The target is an acyltransferase, or possibly one domain of it: MIGRNVTISGGVSFVSHSDCNRSPWLKEKFPRETGAITVEDGAWIGFGATILPGVTIASQSVVAAGAVVTDDTVSQTVVGGCPATQVSKI

The starting binder is an antibody Fv: VH: EVQLVESGGGLVQPGGSLRLSCAASGFTVSDYFIHWVRQAPGKGLEWVARILLIVNVKRYADSVKGRFTISADTSKNTAYLQMNSLRAEDTAVYYCAKSDVFSPGHELDVWGQGTLVTVSS VL: DIQMTQSPSSLSASVGDRVTITCRASQDIYDIGKNALAWYQQKPGKAPKLLIYWASTLQSGVPSRFSGSGSGTDFTLTISSLQPEDFATYYCQQGDDPPLTFGQGTKVEIK

In silico complex, binder last:
Amino acid sequence: MIGRNVTISGGVSFVSHSDCNRSPWLKEKFPRETGAITVEDGAWIGFGATILPGVTIASQSVVAAGAVVTDDTVSQTVVGGCPATQVSKI
Amino acid sequence: EVQLVESGGGLVQPGGSLRLSCAASGFTVSDYFIHWVRQAPGKGLEWVARILLIVNVKRYADSVKGRFTISADTSKNTAYLQMNSLRAEDTAVYYCAKSDVFSPGHELDVWGQGTLVTVSS
Amino acid sequence: DIQMTQSPSSLSASVGDRVTITCRASQDIYDIGKNALAWYQQKPGKAPKLLIYWASTLQSGVPSRFSGSGSGTDFTLTISSLQPEDFATYYCQQGDDPPLTFGQGTKVEIK
């Protein structure tokens, strides 16, 4: 789900599923996560970012290059790092 | 080389309008914050407005909201400050400045030379 | 809005002196392991020049006699050995929360 006027740089990964399929202990501890990814209007996603299942990239927000986004972003903020957290307000 | 050059300052009567320009070179204006900062004669620095064009977000100081409009034109690599309903207290040198989107401090790493706006009856 | 208060408002010093300027924010300006605090130098008739960002990181091309320290609400700019070209006005600035705000300035004058 990608809105209008979105800028997505190269190497961005949108992960709709995650699963620890080789270890019963890991599957119990870290169950499979599924969920649609939404990118709202006017967002900018930097090079090589990874967006995890169920995440909404809020309107007019920025995801720094290489960030791993594990939770929804807030409109008009910049997020970065792994896991991504708010770096600044736009 | 990264540069910013302001133009458009001058003398104007109260209630009048001016448009300031901030021409950028060495970088793409849409991908960075462009700010306007002003300094009244003999006074300190006051932030006025900023734009991040790539996400179309603009912010203004309370003192100028509703009177000033910041914009940018990627084809000319230039930012603008449209100043309407000017008041004597808007008299200042107006600087444009740049900050990086991915730096958490909004530090203004490149400044133009400034352009003087005088609002006097 | 975050208010920035500098101290002193002016000082007189001689070449070679150690100079310390302080800046206090009305609330924490910490953001993701970085303090959103910058220092600027301004000479008469010139635009400000960035010296320090993230409270303590020296901008490229700025002499190493300039240093910044502090965190949270209290910050310091230090000039370890004042040079003739350092007589100027210095401003701190927070970038954590809009609007961006500056300290009132500290004028460093020759004694």
């Amino acid at each position: 789900m990608i809105g209008r006027n979105v800028t997505i740089s190269g190497g961005v990964s949108f992960v709709s599923h995650s699963d620890c399929n080789r270890s019963p202990w890991l599957k119990e501890k870290f169950p499979r996560e599924t969920g649609a990814i939404t990118v709202e209007d006017g967002a900018w996603i930097g090079f090589g970012a990874t967006i995890l299942p169920g995440v909404t990239i809020a309107s007019q927000s920025v995801v720094a290059a290489g960030a791993v986004v594990t939770d929804d972003t807030v409109s008009q903020t910049v997020v970065g790092g792994c896991p991504a957290t708010q770096v600044s307000k736009i | 080389e990264v540069q910013l050059v302001e133009s458009g300052g001058g003398l104007v009567q109260p209630g009048g309008s001016l448009r300031l320009s901030c021409a950028a070179s060495g970088f793409t204006v849409s991908d960075y914050f462009i700010h306007w900062v002003r300094q009244a004669p003999g006074k300190g620095l006051e932030w006025v407005a900023r734009i991040l064009l790539i996400v179309n977000v603009k912010r203004y100081a309370d003192s100028v909201k509703g009177r000033f409009t910041i914009s940018a034109d990627t084809s000319k690599n230039t930012a603008y400050l449209q100043m309407n309903s000017l008041r004597a207290e808007d008299t200042a040198v107006y600087y444009c400045a740049k900050s990086d989107v991915f730096s958490p401090g909004h530090e203004l790493d490149v400044w133009g030379q400034g352009t003087l706006v005088t609002v006097s009856s | 809005d975050i208010q920035m208060t500098q101290s002193p408002s002016s000082l007189s010093a001689s070449v070679g002196d150690r100079v310390t300027i302080t800046c206090r924010a009305s609330q924490d300006i910490y953001d993701i392991g970085k303090n959103a605090l910058a220092w600027y130098q301004q000479k008469p008739g010139k635009a400000p020049k960035l010296l320090i960002y993230w409270a303590s990181t020296l901008q490229s091309g700025v002499p190493s006699r300039f240093s910044g320290s502090g965190s949270g609400t209290d910050f310091t700019l230090t000039i370890s050995s004042l040079q003739p070209e350092d007589f100027a006005t210095y401003y701190c600035q927070q970038g954590d929360d809009p609007p961006l705000t500056f300290g009132q300035g500290t004028k460093v004058e020759i004694k």

The site combines strand residues near the end of the target sequence, including Val87 and Lys89, with loop residues such as Trp44, Gln60 and the terminal Ile90. Initially, heavy-chain CDR-H2 lies against target Thr7, Trp44, Gln60 and Ile90, CDR-H3 covers a hydrophobic patch around Val62, and the light chain meets Gln86, Val87 and Lys89. Numbering runs sequentially along each antibody chain.

All structures and binding effects here come from prediction, not experiment. Each round mutates the baseline, the best design up to that point.

## Round 1: heavy 54 and 57, light 32

Heavy-chain I54Y and V57L with light-chain I32N are strongly disfavored by the calculation. The original residues pack against separate parts of the target: Thr7 and Trp44, Gln60 and Ile90, and Gln86 and Val87. The mutant cannot be placed reliably, so there are no new contacts to interpret. The starting design remains the baseline.

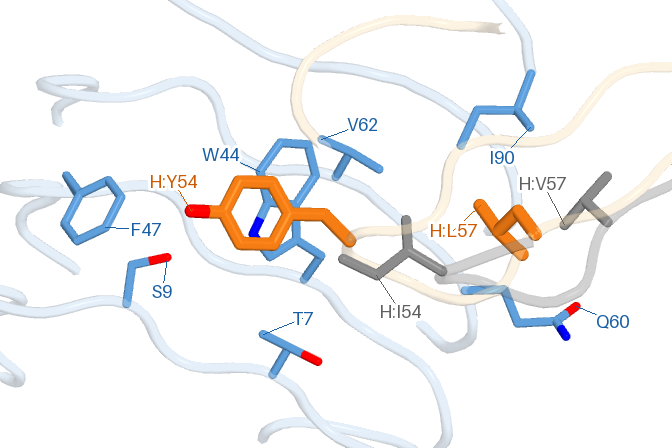
Heavy-chain I54Y and V57L near target Trp44, Gln60 and Ile90, with old side chains gray, new ones orange and target residues blue. Throughout, dashed lines are the polar contacts of just the one model drawn; the text follows the consensus of the predictions, so the two can differ.

## Round 2: heavy 57, light 31

With heavy-chain V57G and light-chain D31G, predicted binding is reduced. Heavy-chain Val57 rests against target Gln60, Gln76 and Ile90, whereas glycine, lacking a side chain, only grazes Gln60 and Ile90. Light-chain Asp31 has little contact to give up, making lost heavy-chain packing the likelier cause. Both are discarded.

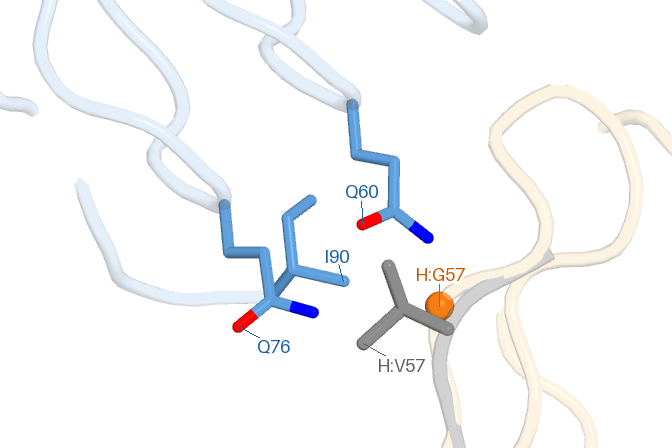
Heavy-chain V57G beside target Gln60, Gln76 and Ile90.

## Round 3: heavy 52 and 54, light 31

Heavy-chain L52I and I54L plus light-chain D31Y are predicted to destabilize the complex. Light-chain Tyr31 adds packing and a hydrogen bond to target Gln86, and heavy-chain Leu54 preserves its predecessor's contacts. However, heavy-chain Ile52 largely loses target Ile90, and heavy-chain Pro104 leaves Val87. These losses may outweigh the gains, and the baseline stands.

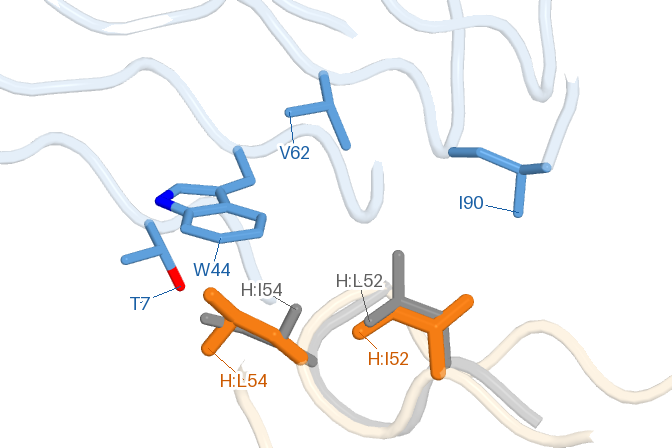
Heavy-chain I54L and L52I with target Thr7, Trp44 and Ile90.

## Round 4: heavy 56, light 31

Heavy-chain N56H and light-chain D31N leave predicted binding essentially unchanged. Heavy-chain residue 56 bonds to target Gln60 through its backbone, which histidine does just as asparagine does. Light-chain Asn31 gains a hydrogen bond to the target's Val87 backbone without evident benefit. Neither is kept.

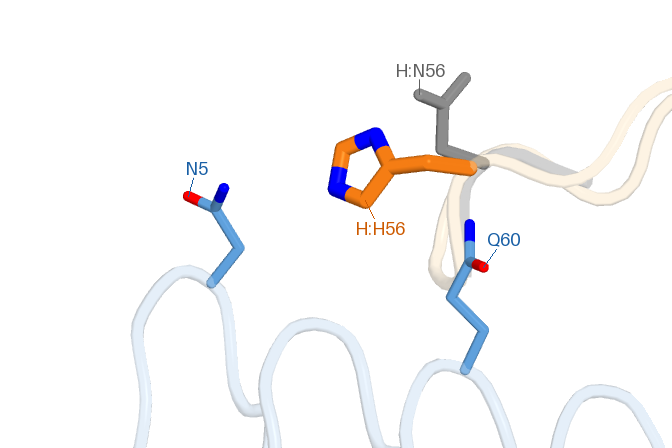
Heavy-chain N56H near target Asn5 and Gln60.

## Round 5: heavy 54 and 58, light 97

Heavy-chain I54R and K58I with light-chain D97E are expected to enhance affinity. Heavy-chain Arg54 still packs on target Thr7 and Trp44, plausibly because its long stem and flat guanidinium suit an aromatic ring. Heavy-chain residue 58 makes no lasting contact either way, and light-chain Glu97 loses aspartate's salt bridge to target Lys89.

Amid some shifts in packing, heavy-chain Arg59 and Val101 gain hydrogen bonds to target Gln76 and Ser88. Those also appear in round 3, so they cannot alone explain the gain. All three mutations enter the baseline, with none individually credited.

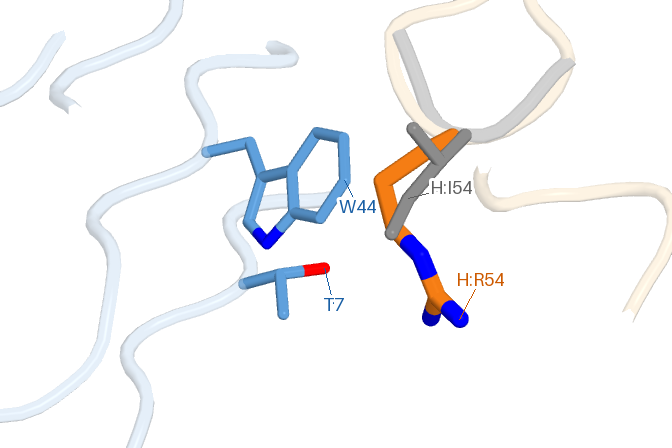
Heavy-chain I54R against target Thr7 and Trp44.

## Round 6: light 36

Light-chain A36L is favored by the calculation. Neither side chain contacts the target steadily, so the effect is probably indirect, with leucine supporting nearby loops. Light-chain Ile32 now packs on target Lys89 and heavy-chain Val101 on Val62, although heavy-chain His106 loses its hydrogen bond to the Lys89 backbone. The mutation is carried forward.

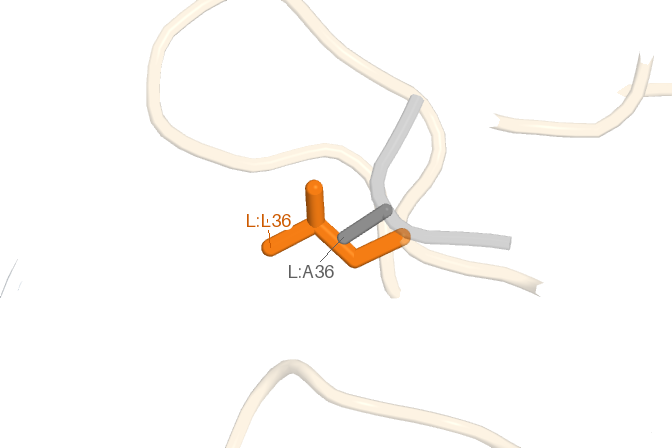
Light-chain A36L, with no target residue close enough to draw.

## Round 7: heavy 54, light 36

Heavy-chain R54M and light-chain L36A are expected to reduce affinity sharply. Light-chain Ile32 and Asp96 lose packing and a backbone hydrogen bond, respectively, with target Lys89. Heavy-chain Met54 touches the same residues as arginine. Still, the drop exceeds round 6's gain, suggesting that methionine carries a cost of its own. The baseline is retained.

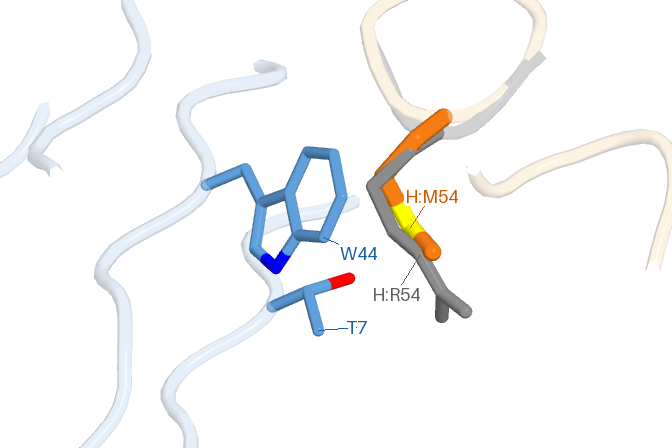
Heavy-chain R54M against target Thr7 and Trp44.

## Round 8: heavy 33, 54 and 55

Predicted binding is greatly reduced by heavy-chain F33Y, R54L and V55I. The first two keep their contacts, while the larger Ile55 also reaches target Gly42, Trp44 and Val62. Meanwhile, heavy-chain Leu52 loses target Ile90 and Val57 loses Gln76, so extra bulk may displace neighbors in the loop. The set is dropped.

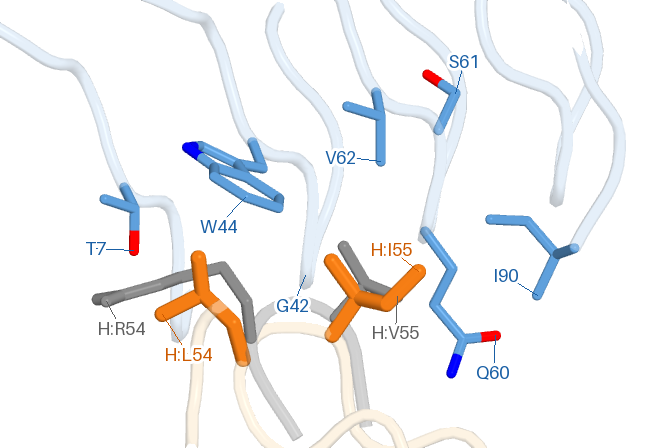
Heavy-chain V55I and R54L among target Thr7, Trp44, Gln60 and Ile90.

## Round 9: heavy 33 and 50

Heavy-chain F33I and R50S are predicted to stabilize the complex. Heavy-chain Ile33 only brushes target Ile90, where phenylalanine packed, and Ser50 gives up arginine's hydrogen bond to that residue's backbone. Heavy-chain Val55 shifts from target Ile90 to Trp44. Smaller side chains may relieve crowding, but the contacts do not clearly explain the gain. Both join the baseline.

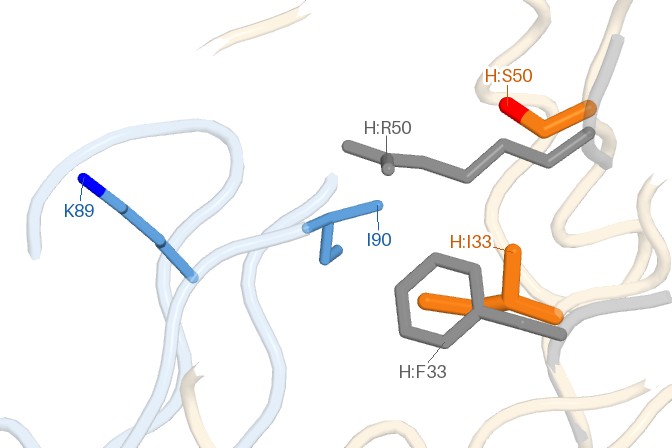
Heavy-chain F33I and R50S near target Lys89 and Ile90.

## Round 10: heavy 31, 33 and 52

The calculation disfavors heavy-chain D31F, I33L and L52Y. Heavy-chain Asp31 packs on target Trp44, but phenylalanine finds no stable contact, while residues 33 and 52 meet target Ile90 much as before. Heavy-chain Val101 leaves Trp44 for other hydrophobic partners, and Arg54 loses target Thr7. Thinner coverage of the tryptophan may be responsible. The baseline holds.

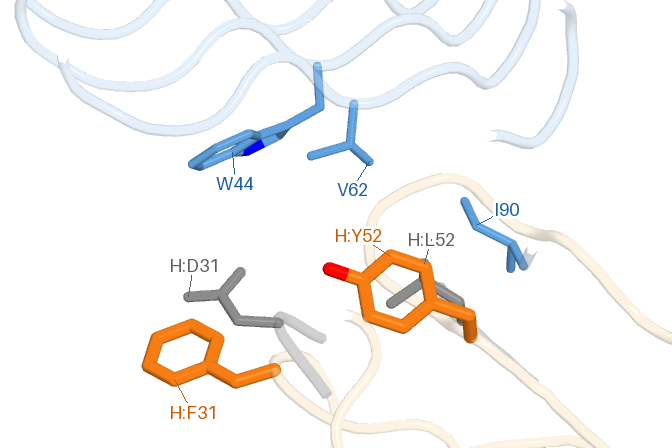
Heavy-chain L52Y and D31F with target Trp44, Val62 and Ile90.

## Round 11: heavy 54 and 55

Heavy-chain R54A and V55F are predicted to destabilize the complex severely. No dependable binding arrangement emerges. Alanine may be too short to cover target Thr7 and Trp44, and phenylalanine too large for valine's place among Gly42, Trp44 and Gln60. Neither is adopted.

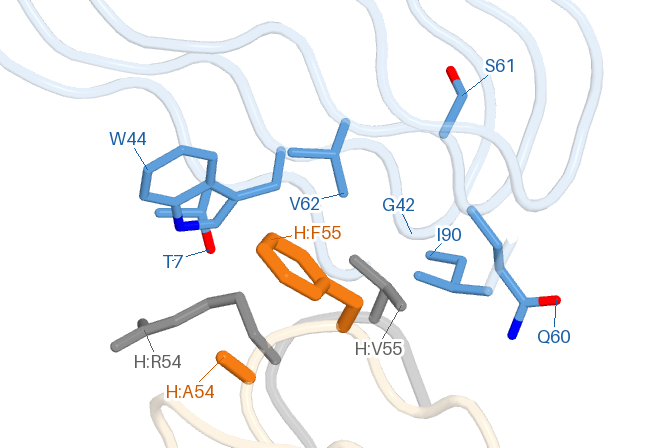
Heavy-chain V55F and R54A near target Thr7, Gly42, Trp44 and Gln60.

## Round 12: heavy 54 and 102, light 36

With heavy-chain R54I and F102I and light-chain L36V, predicted binding is much reduced. Heavy-chain Phe102 spans target Trp44, Val62, Ala64 and Val78, whereas isoleucine reaches only Ala64, suggesting that this patch needs a broad ring. Heavy-chain Ile54 keeps arginine's partners, but light-chain residues 32 and 36 lose target Lys89, so the cost may be shared. The baseline stays.

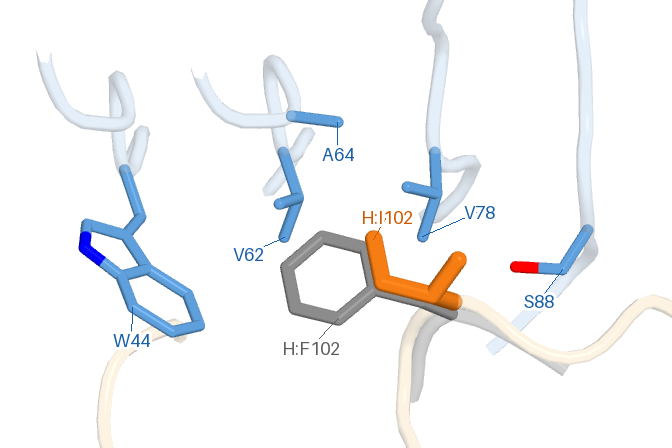
Heavy-chain F102I facing target Trp44, Val62, Ala64 and Val78.

## Round 13: heavy 52, light 36 and 96

Heavy-chain L52Y with light-chain L36Y and D96S is heavily disfavored by the calculation. Light-chain Asp96 holds target Lys89 through a salt bridge and a backbone hydrogen bond; uncharged serine keeps neither. Light-chain Tyr36 makes no steady contact. Heavy-chain Tyr52 still packs on target Ile90 but, as in round 10, accompanies lost contacts with Thr7, Gly42 and Trp44. All three are discarded.

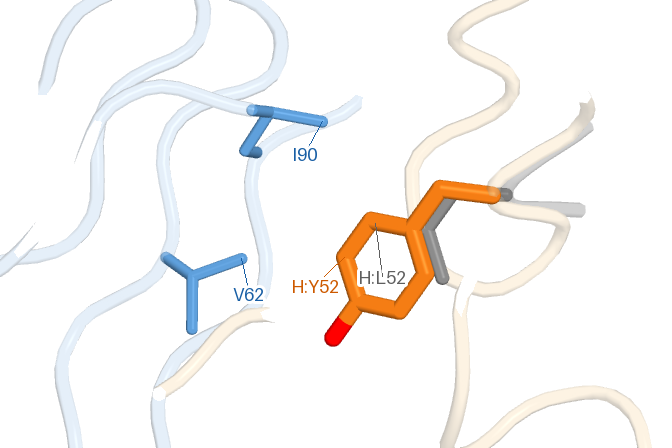
Heavy-chain L52Y near target Val62 and Ile90.

## Round 14: heavy 31 and 57

Heavy-chain D31S and V57S are expected to reduce affinity. Heavy-chain Ser31 scarcely reaches target Trp44. Heavy-chain Ser57 trades valine's packing for a hydrogen bond to target Gln76, while Arg59 loses its own bond there. The apparent result is less packing for no net polar gain, and the baseline is kept.

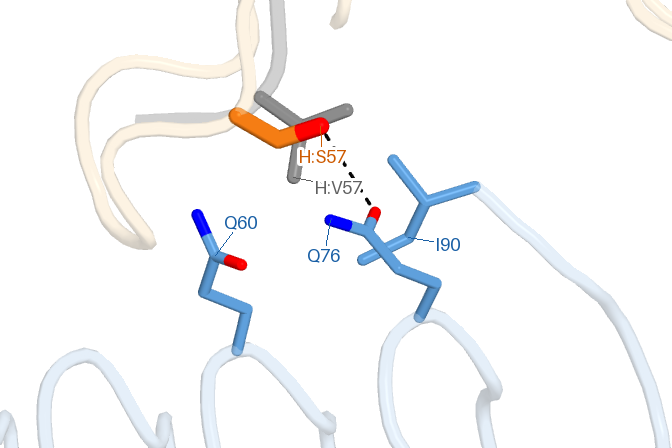
Heavy-chain V57S beside target Gln60, Gln76 and Ile90.

## Round 15: light 36

Light-chain L36Y is predicted to destabilize the complex. Both residues only skim target Lys89, so contacts do not explain the difference. Since leucine also outperforms alanine, a mid-sized aliphatic side chain may fit best within the antibody. Leucine stays.

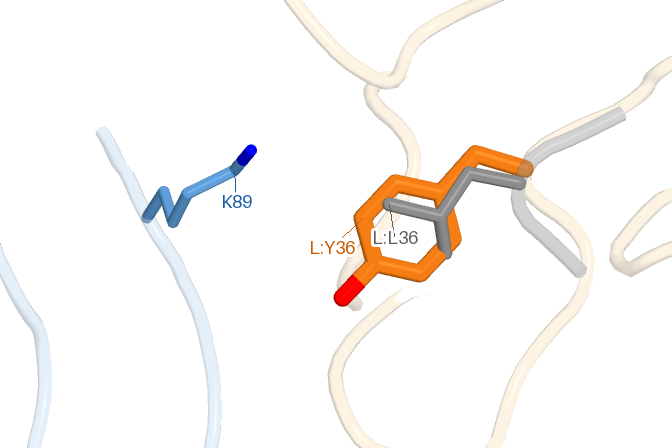
Light-chain L36Y near target Lys89.

## The design and its target

The best design comes from round 9 and carries heavy-chain F33I, R50S, I54R and K58I with light-chain A36L and D97E. Its interface is confidently modelled, and predicted binding is greatly improved over the start.

Its sequence is: VH: EVQLVESGGGLVQPGGSLRLSCAASGFTVSDYIIHWVRQAPGKGLEWVASILLRVNVIRYADSVKGRFTISADTSKNTAYLQMNSLRAEDTAVYYCAKSDVFSPGHELDVWGQGTLVTVSS VL: DIQMTQSPSSLSASVGDRVTITCRASQDIYDIGKNLLAWYQQKPGKAPKLLIYWASTLQSGVPSRFSGSGSGTDFTLTISSLQPEDFATYYCQQGDEPPLTFGQGTKVEIK

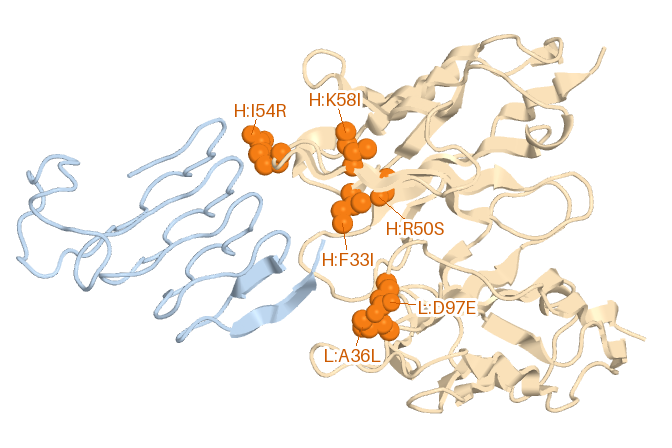
The final complex, with the target pale blue, the binder pale orange and side chains that differ from the start as orange spheres.

The predictions favor broad coverage of target Trp44 and its neighbors, supplied by heavy-chain Asp31, Arg54, Val101 and the aromatic Phe102. Around target Gln60 and Ile90, they favor compact aliphatic residues at heavy-chain 52, 55 and 57, with Arg59 supplying hydrogen bonds and the smaller Ile33 and Ser50 as a pair. Target Lys89 is met by acidic light-chain Asp31 and Asp96 and by packing from Ile32, probably supported by Leu36.

Most mutations are tested in groups, so only light-chain 36 is assessed alone. With that caution, the calculations argue against adding bulk at heavy-chain 52 or 55, shrinking 57, replacing Arg54 or Phe102, or removing the charge at light-chain 96. They also discourage pursuing new contacts at the expense of existing packing.